Nanobody design against 6-pyruvoyltetrahydropterin synthase

The target was 6-pyruvoyltetrahydropterin synthase from Cyanidiaceae.

Target sequence: MVCYKKPVVELSRVETFSACHCLRVGELTLEENTKLFGKCARRHGHNYVLEVTVRGPLDAQTGMVLDMRLLKDTIEEHVLQRLDHSSIDEELEEFSGSAASETTGRAPATTENLAVAIWERLRPHLGVYLYRVRLWETDKNAVTFYGDYESDAHSGCVGQEHGLNSPVVNRATH

Starting nanobody, numbered sequentially: EVQLVESGGGVVQPGGSLRLSCVASRITVSNYNMAWYRQTPGNQRDWLATINIDGELYYADSVKGRFTVSRDNAKNTVYLQMNSLRPEDTALYYCRDLQFSYWGQGTLVTVSS

Predicted starting complex, target first:
Amino acid sequence: MVCYKKPVVELSRVETFSACHCLRVGELTLEENTKLFGKCARRHGHNYVLEVTVRGPLDAQTGMVLDMRLLKDTIEEHVLQRLDHSSIDEELEEFSGSAASETTGRAPATTENLAVAIWERLRPHLGVYLYRVRLWETDKNAVTFYGDYESDAHSGCVGQEHGLNSPVVNRATH
Amino acid sequence: EVQLVESGGGVVQPGGSLRLSCVASRITVSNYNMAWYRQTPGNQRDWLATINIDGELYYADSVKGRFTVSRDNAKNTVYLQMNSLRPEDTALYYCRDLQFSYWGQGTLVTVSS
């Protein structure tokens, strides 16, 4: 007889894409950005490797965490179609100067910020199953994001024991 | 087997409202990420809205502020409330399970100007 405790399994899909960017603060001149970012203020490209990991219990009927085809198609439709062969800093809304989030908008198109942007583009479709985004910009430089945001620390080092509690606020909105 | 059945489509004037329903059998909608899509002839199905297991709501920019997704767990039903409808909202509307990719048959919405 099969045990009714379900194994929890991670499922990963690896994709590649090529894109270019430059690092800049939008109000600054090229000279000012060059002082801040060096050579990365000039347009350059990478062959990125993207790994998306989902995690969850195996479904009793299907034996899957979720359909691998759904994972593949979700990444293609919501990430690769916009990123592959793109100028990230010019073409993605997170980097072109209109976002309200502290982690997007006029933020520089760093690999870290790109990993967060990819996470937020996948989250509406993968939900609680989305576990990890890992992004290599070169074979030596990688960023990993688990979807964690800094929480409000209302009871941290203030020294008051009063029972005033604030819920953890999700900063991503859709 | 798992079935998703959409209903509530019809013909409506621009600016009008419709409420779509998706009744599920053989799955409990509150245990799945559930989504609404739409499709015009000759095009891929476009994602519109998701209600996830935790109750979080997500919307495509094209419908944000006009459409609202919700569910009624007692009726095992997911809803799409569509307000301020426009002619470009004319499409076949589908609900979908975002774990195993079960689809409904679709319900047609026509917004005639």

All structures and binding outcomes here were computational predictions, and none was measured.

1. The first variant made the swap N52S in CDR2, where Asn52 had no consistent contact with the target. The model rated it more likely to bind than the starting nanobody, and it became the current lead. Ser52 had no consistent contact either, so the contacts did not explain the gain.

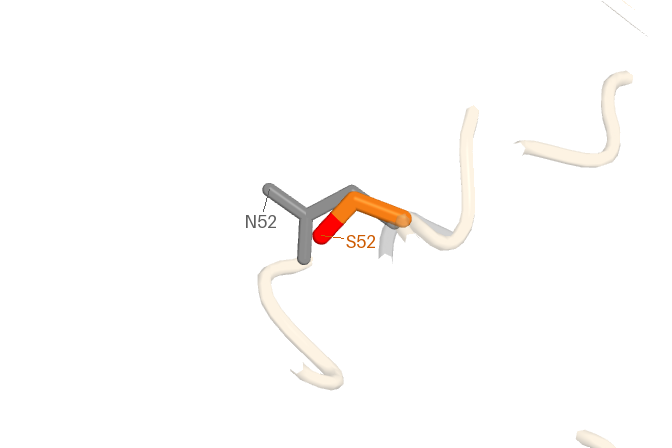
N52S is shown with the old side chain gray and the new one orange; target residues, blue in close-ups, are too distant to appear here. Throughout, dashed lines are the polar contacts of just the one model drawn; the discussion ignores those that don't recur across predictions.

2. Q99M replaced CDR3 Gln99, which lay against target Leu66 and Tyr129, hydrogen-bonded to that tyrosine and made a backbone-to-backbone hydrogen bond with target Asp67. Binding became far less likely by the model, and the swap was dropped. The variant could not be placed reliably on the target. Methionine has similar reach but no amide, suggesting that glutamine's polar tip mattered.

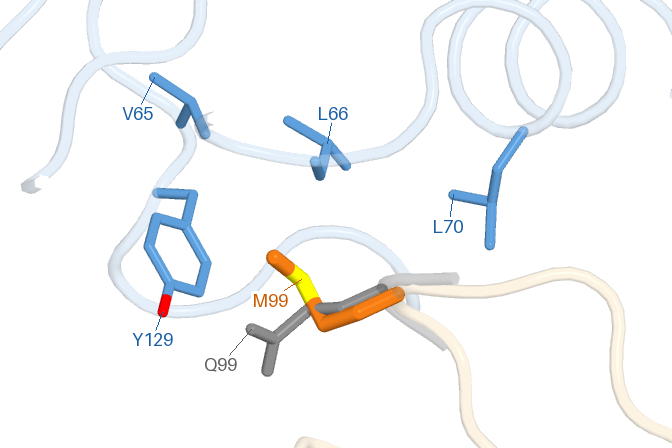
Q99M is overlaid on the earlier design's pose, beside target Val65, Leu66, Leu70 and Tyr129.

3. S101L enlarged CDR3 Ser101, which rested on target Leu70. The model judged this variant far less likely to bind, so serine stayed. No dependable binding geometry emerged. Although two leucines can pack well together, there may have been too little room here.

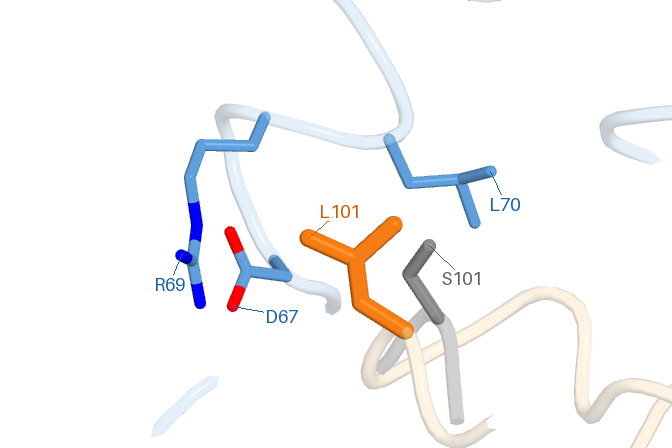
S101L is shown with target Asp67, Arg69 and Leu70.

4. T50A changed CDR2 Thr50, which hydrogen-bonded to the backbone of target Pro124. The predicted chance of binding fell sharply, and threonine was retained. The modelled complex was too uncertain to interpret, but alanine has no hydroxyl, making loss of that bond a plausible cause.

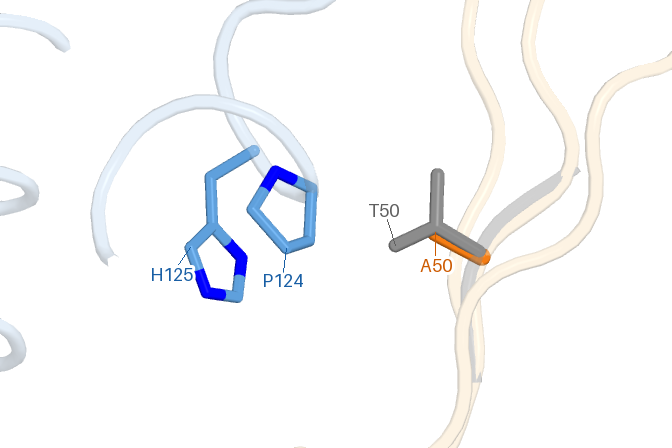
T50A is overlaid on the earlier design's pose, next to target Pro124 and His125.

5. T50S+F100Y altered both Thr50, with its bond to target Pro124, and CDR3 Phe100, which nestled against target Asp59, Thr62, Met64 and Leu66. By the model, the pair was far less likely to bind, and neither swap was kept. No trustworthy pose resulted. Serine might have held its hydroxyl less firmly in place, or tyrosine's added hydroxyl might have fitted poorly; the two effects could not be separated.

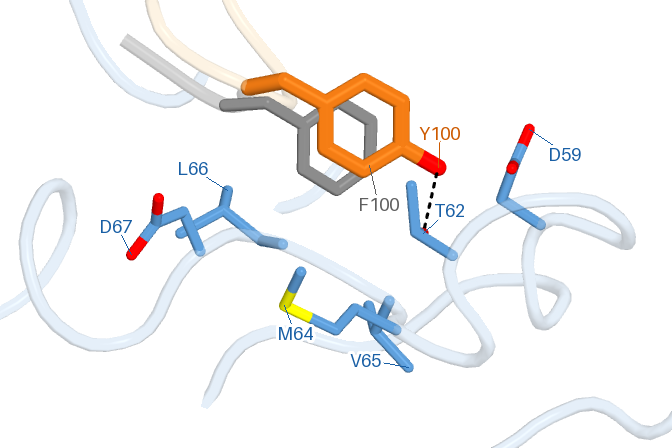
F100Y is shown among target Asp59, Thr62, Met64, Leu66 and Asp67.

6. R96H+L98V changed two CDR3 residues: Arg96 only grazed target Leu70, while Leu98 leaned on target His125. The current lead stood, as the model found this variant much less likely to bind. Its placement was unresolved. Valine may have fallen short of the target histidine, or losing arginine may have disturbed the binder's loop, but neither swap was tested alone.

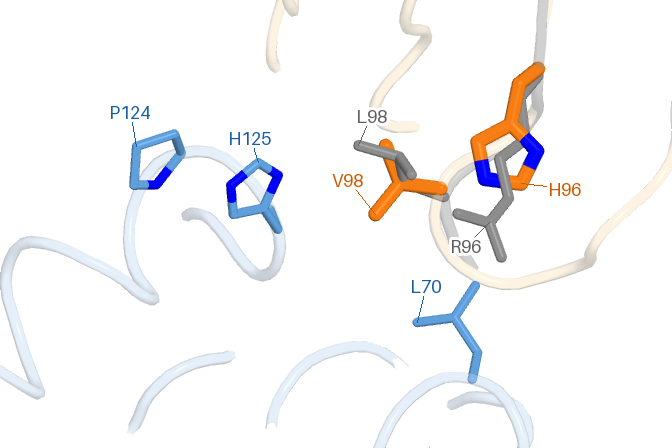
R96H+L98V is overlaid on the earlier design's pose, with target Leu70, Pro124 and His125.

7. F100N removed the binder ring that lay against target Asp59, Thr62, Met64 and Leu66. Binding was predicted to be far less likely, and Phe100 remained. The model settled on no reliable arrangement. A small polar amide probably could not replace a broad nonpolar ring against the target's methionine and leucine.

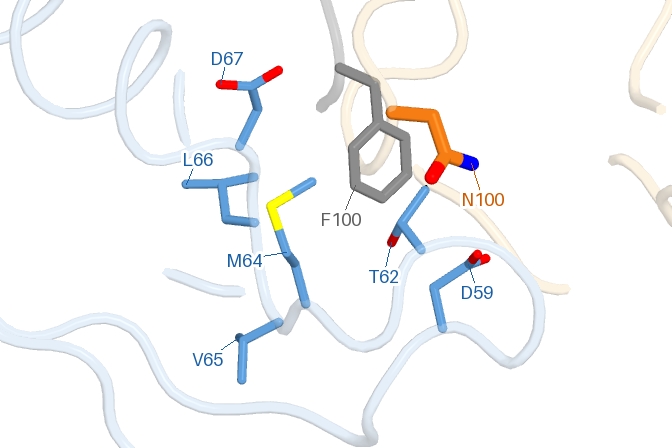
F100N is shown among target Asp59, Thr62, Met64, Leu66 and Asp67.

8. I53P+Y58F changed CDR2, where Ile53 touched target Tyr129, and Tyr58 lay against target Arg123 and Pro124 while hydrogen-bonding to the arginine. This variant was more likely to bind, by the model, and both swaps entered the current lead. Pro53 now touched target Val128, while Phe58 kept the ring's packing without the hydrogen bond. Proline may have stiffened the loop, although the gain could not be assigned to either swap.

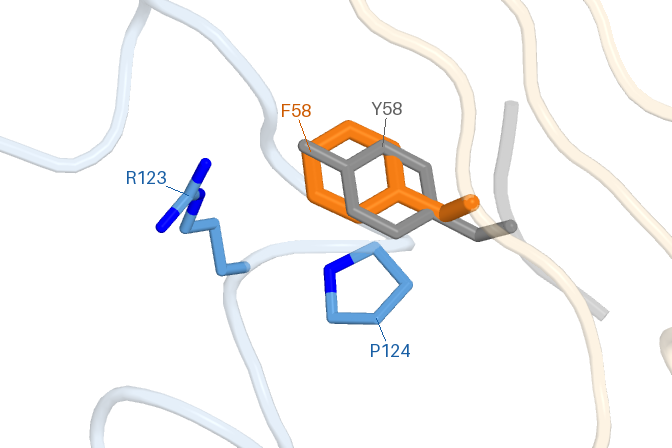
Y58F is shown beside target Arg123 and Pro124.

9. N33L replaced CDR1 Asn33, which hydrogen-bonded to the backbone of target Leu126. The modelled likelihood of binding rose, making this the current lead. Leu33 packed against target Leu126 and Tyr129, suggesting that nonpolar contact suited this patch better than the polar bond had. Elsewhere, binder Arg26 gained a backbone hydrogen bond to target Gln61, binder Ser52 bonded to the backbone of target Val128, and binder Pro53 reached target Tyr129. Binder Gln99 lost its hydrogen bond to that tyrosine, so this particular bond appeared dispensable.

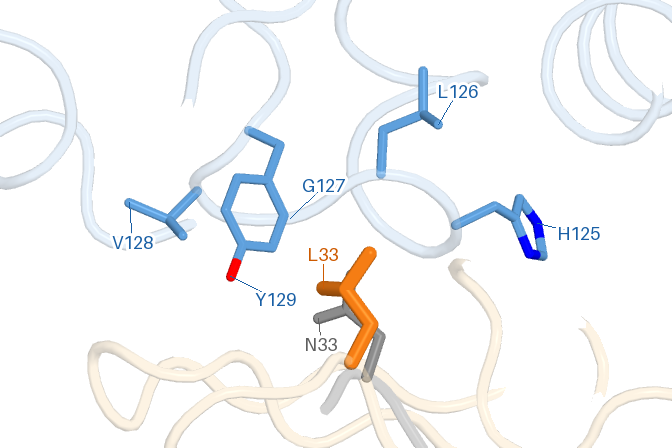
N33L is shown with target His125, Leu126, Gly127, Val128 and Tyr129.

10. Q99V shortened binder Gln99, which still touched target Leu66 and Tyr129 and paired with the backbone of target Asp67. The model made binding far less likely, and the swap was discarded. Val99 preserved those contacts, but binder Arg26 lost its bond to target Gln61, and binder Ser101 came away from target Leu70. Branching close to the backbone may have shifted CDR3 and unsettled other parts of the interface.

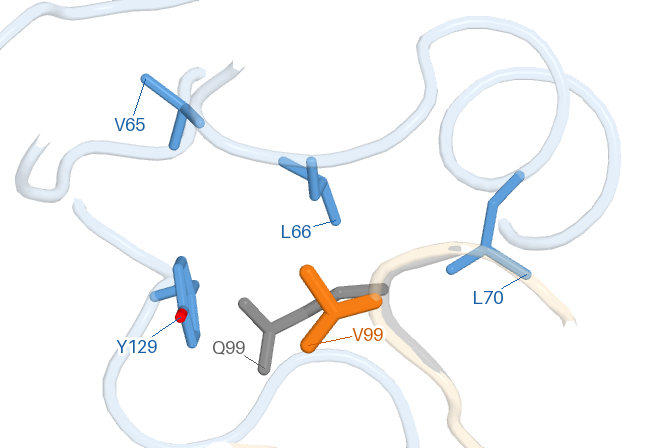
Q99V is shown beside target Val65, Leu66, Leu70 and Tyr129.

11. Q99F put an aromatic ring in place of the same glutamine, against target Leu66 and Tyr129. This variant came out far less likely to bind in the model, so Gln99 stayed. It had no credible pose. With methionine, valine and phenylalanine all disfavored, the site seemed to need glutamine's combination of slender shape and polarity.

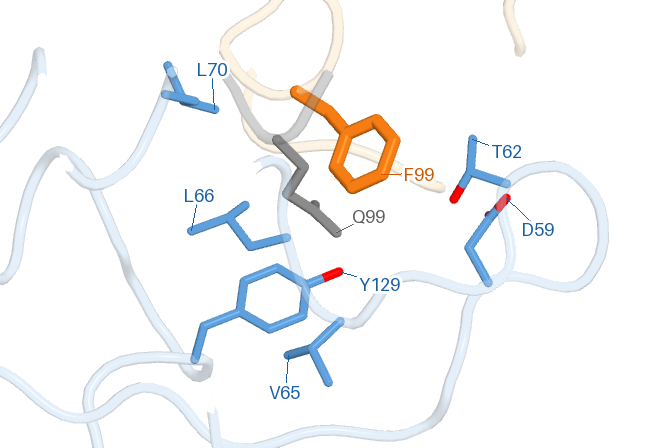
Q99F is shown with target Asp59, Thr62, Val65, Leu66, Leu70 and Tyr129.

12. F58Y restored the hydroxyl to binder Phe58, whose ring rested on target Arg123 and Pro124. Predicted binding was about as likely as before, and the current lead kept phenylalanine. Tyr58 packed against the same residues, although binder Glu56 lost its salt bridge to target Arg123. The hydroxyl seemed to matter little, which pointed indirectly to Pro53 for the gain in variant 8.

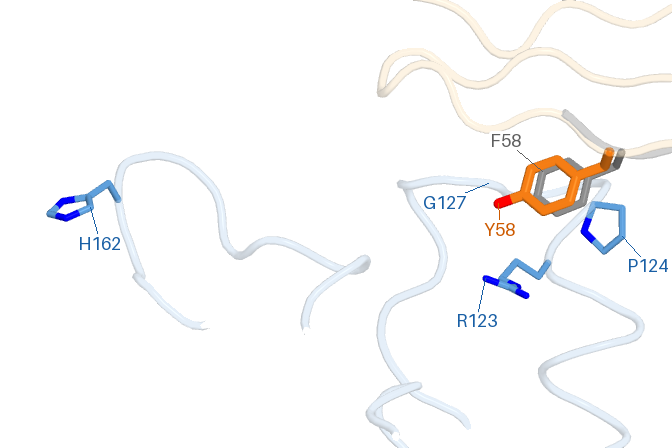
F58Y is shown with target Arg123, Pro124, Gly127 and His162.

13. Y32R replaced CDR1 Tyr32, which hydrogen-bonded to target Asp59. The model saw essentially no change in the likelihood of binding, and the swap was not carried forward. Arg32 formed a salt bridge with that aspartate, binder Phe58 gained contact with target Gly127, and binder Gln99 bonded to the backbone of target Val65. The cost of stripping water from the charges may have offset these additions.

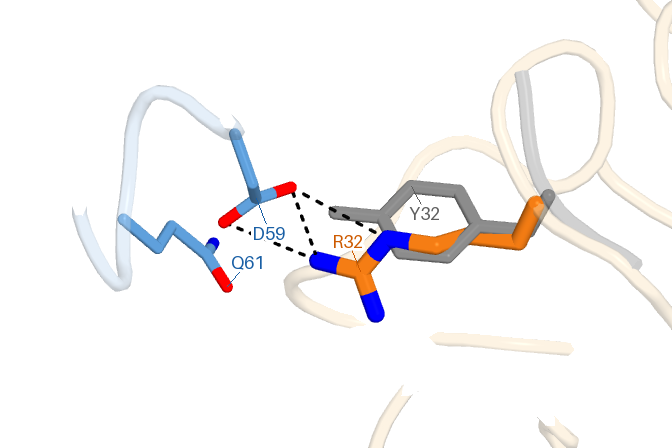
Y32R is shown beside target Asp59 and Gln61.

14. S101G removed the side chain of binder Ser101, which sat against target Leu70. By the model, this variant was about as likely to bind as the current lead, which stayed unchanged. Gly101 only brushed that leucine. Taken with S101L, this suggested that small size mattered more here than the contact itself.

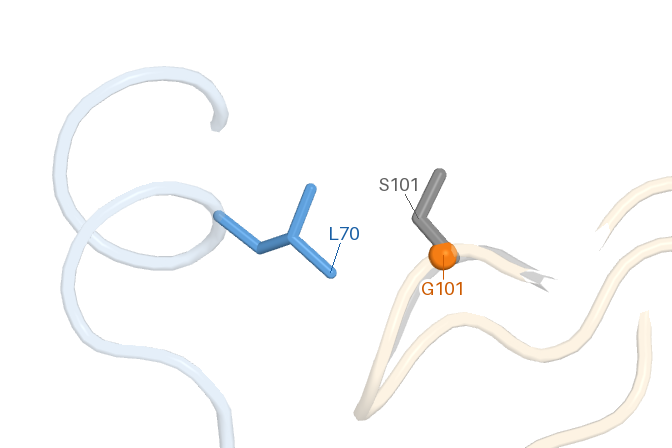
S101G is shown next to target Leu70.

15. L33E introduced a charge at binder Leu33, which packed against target Leu126 and Tyr129. The modelled chance of binding dropped steeply, and leucine was kept. No reliable complex was predicted. Burying a carboxylate against this largely nonpolar patch was probably costly, consistent with neutral asparagine being tolerated and leucine preferred.

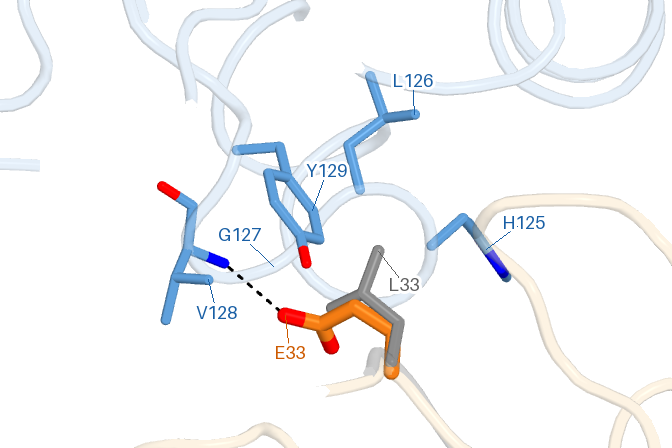
L33E is shown with target His125, Leu126, Gly127, Val128 and Tyr129.

The best design was variant 9, carrying N33L+N52S+I53P+Y58F. By the model, it was far more likely to bind than the starting nanobody, and its interface was predicted with confidence.

Final sequence: EVQLVESGGGVVQPGGSLRLSCVASRITVSNYLMAWYRQTPGNQRDWLATISPDGELFYADSVKGRFTVSRDNAKNTVYLQMNSLRPEDTALYYCRDLQFSYWGQGTLVTVSS

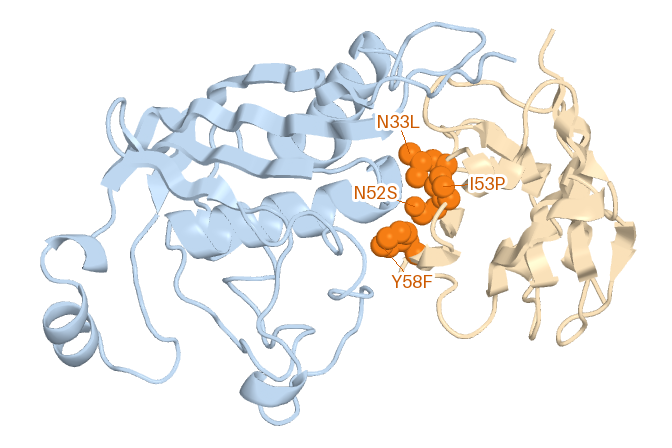
The final complex is shown with the target pale blue, the binder pale orange and the side chains that differ from the start as orange spheres.

The predictions favored a binder that covered two stretches of this target. Along target Arg123 to Tyr129, they favored a nonpolar leucine at binder position 33 and Thr50 for its hydrogen bond to the target backbone. Binder Ser52 and Pro53 lay by target Val128, and either phenylalanine or tyrosine served at binder position 58. Binder Trp47 and Leu98 met target His125, though neither was varied on its own. Along target Asp59 to Leu70, the predictions favored a CDR3 with glutamine at 99, a phenylalanine ring at 100 and a small residue at 101.

The binder swaps to avoid, by the model, were a negative charge at 33, alanine at 50, hydrophobic replacements at 99, a small polar residue at 100 and bulk at 101. T50S+F100Y and R96H+L98V were disfavored as pairs. An added salt bridge to target Asp59 brought no predicted benefit.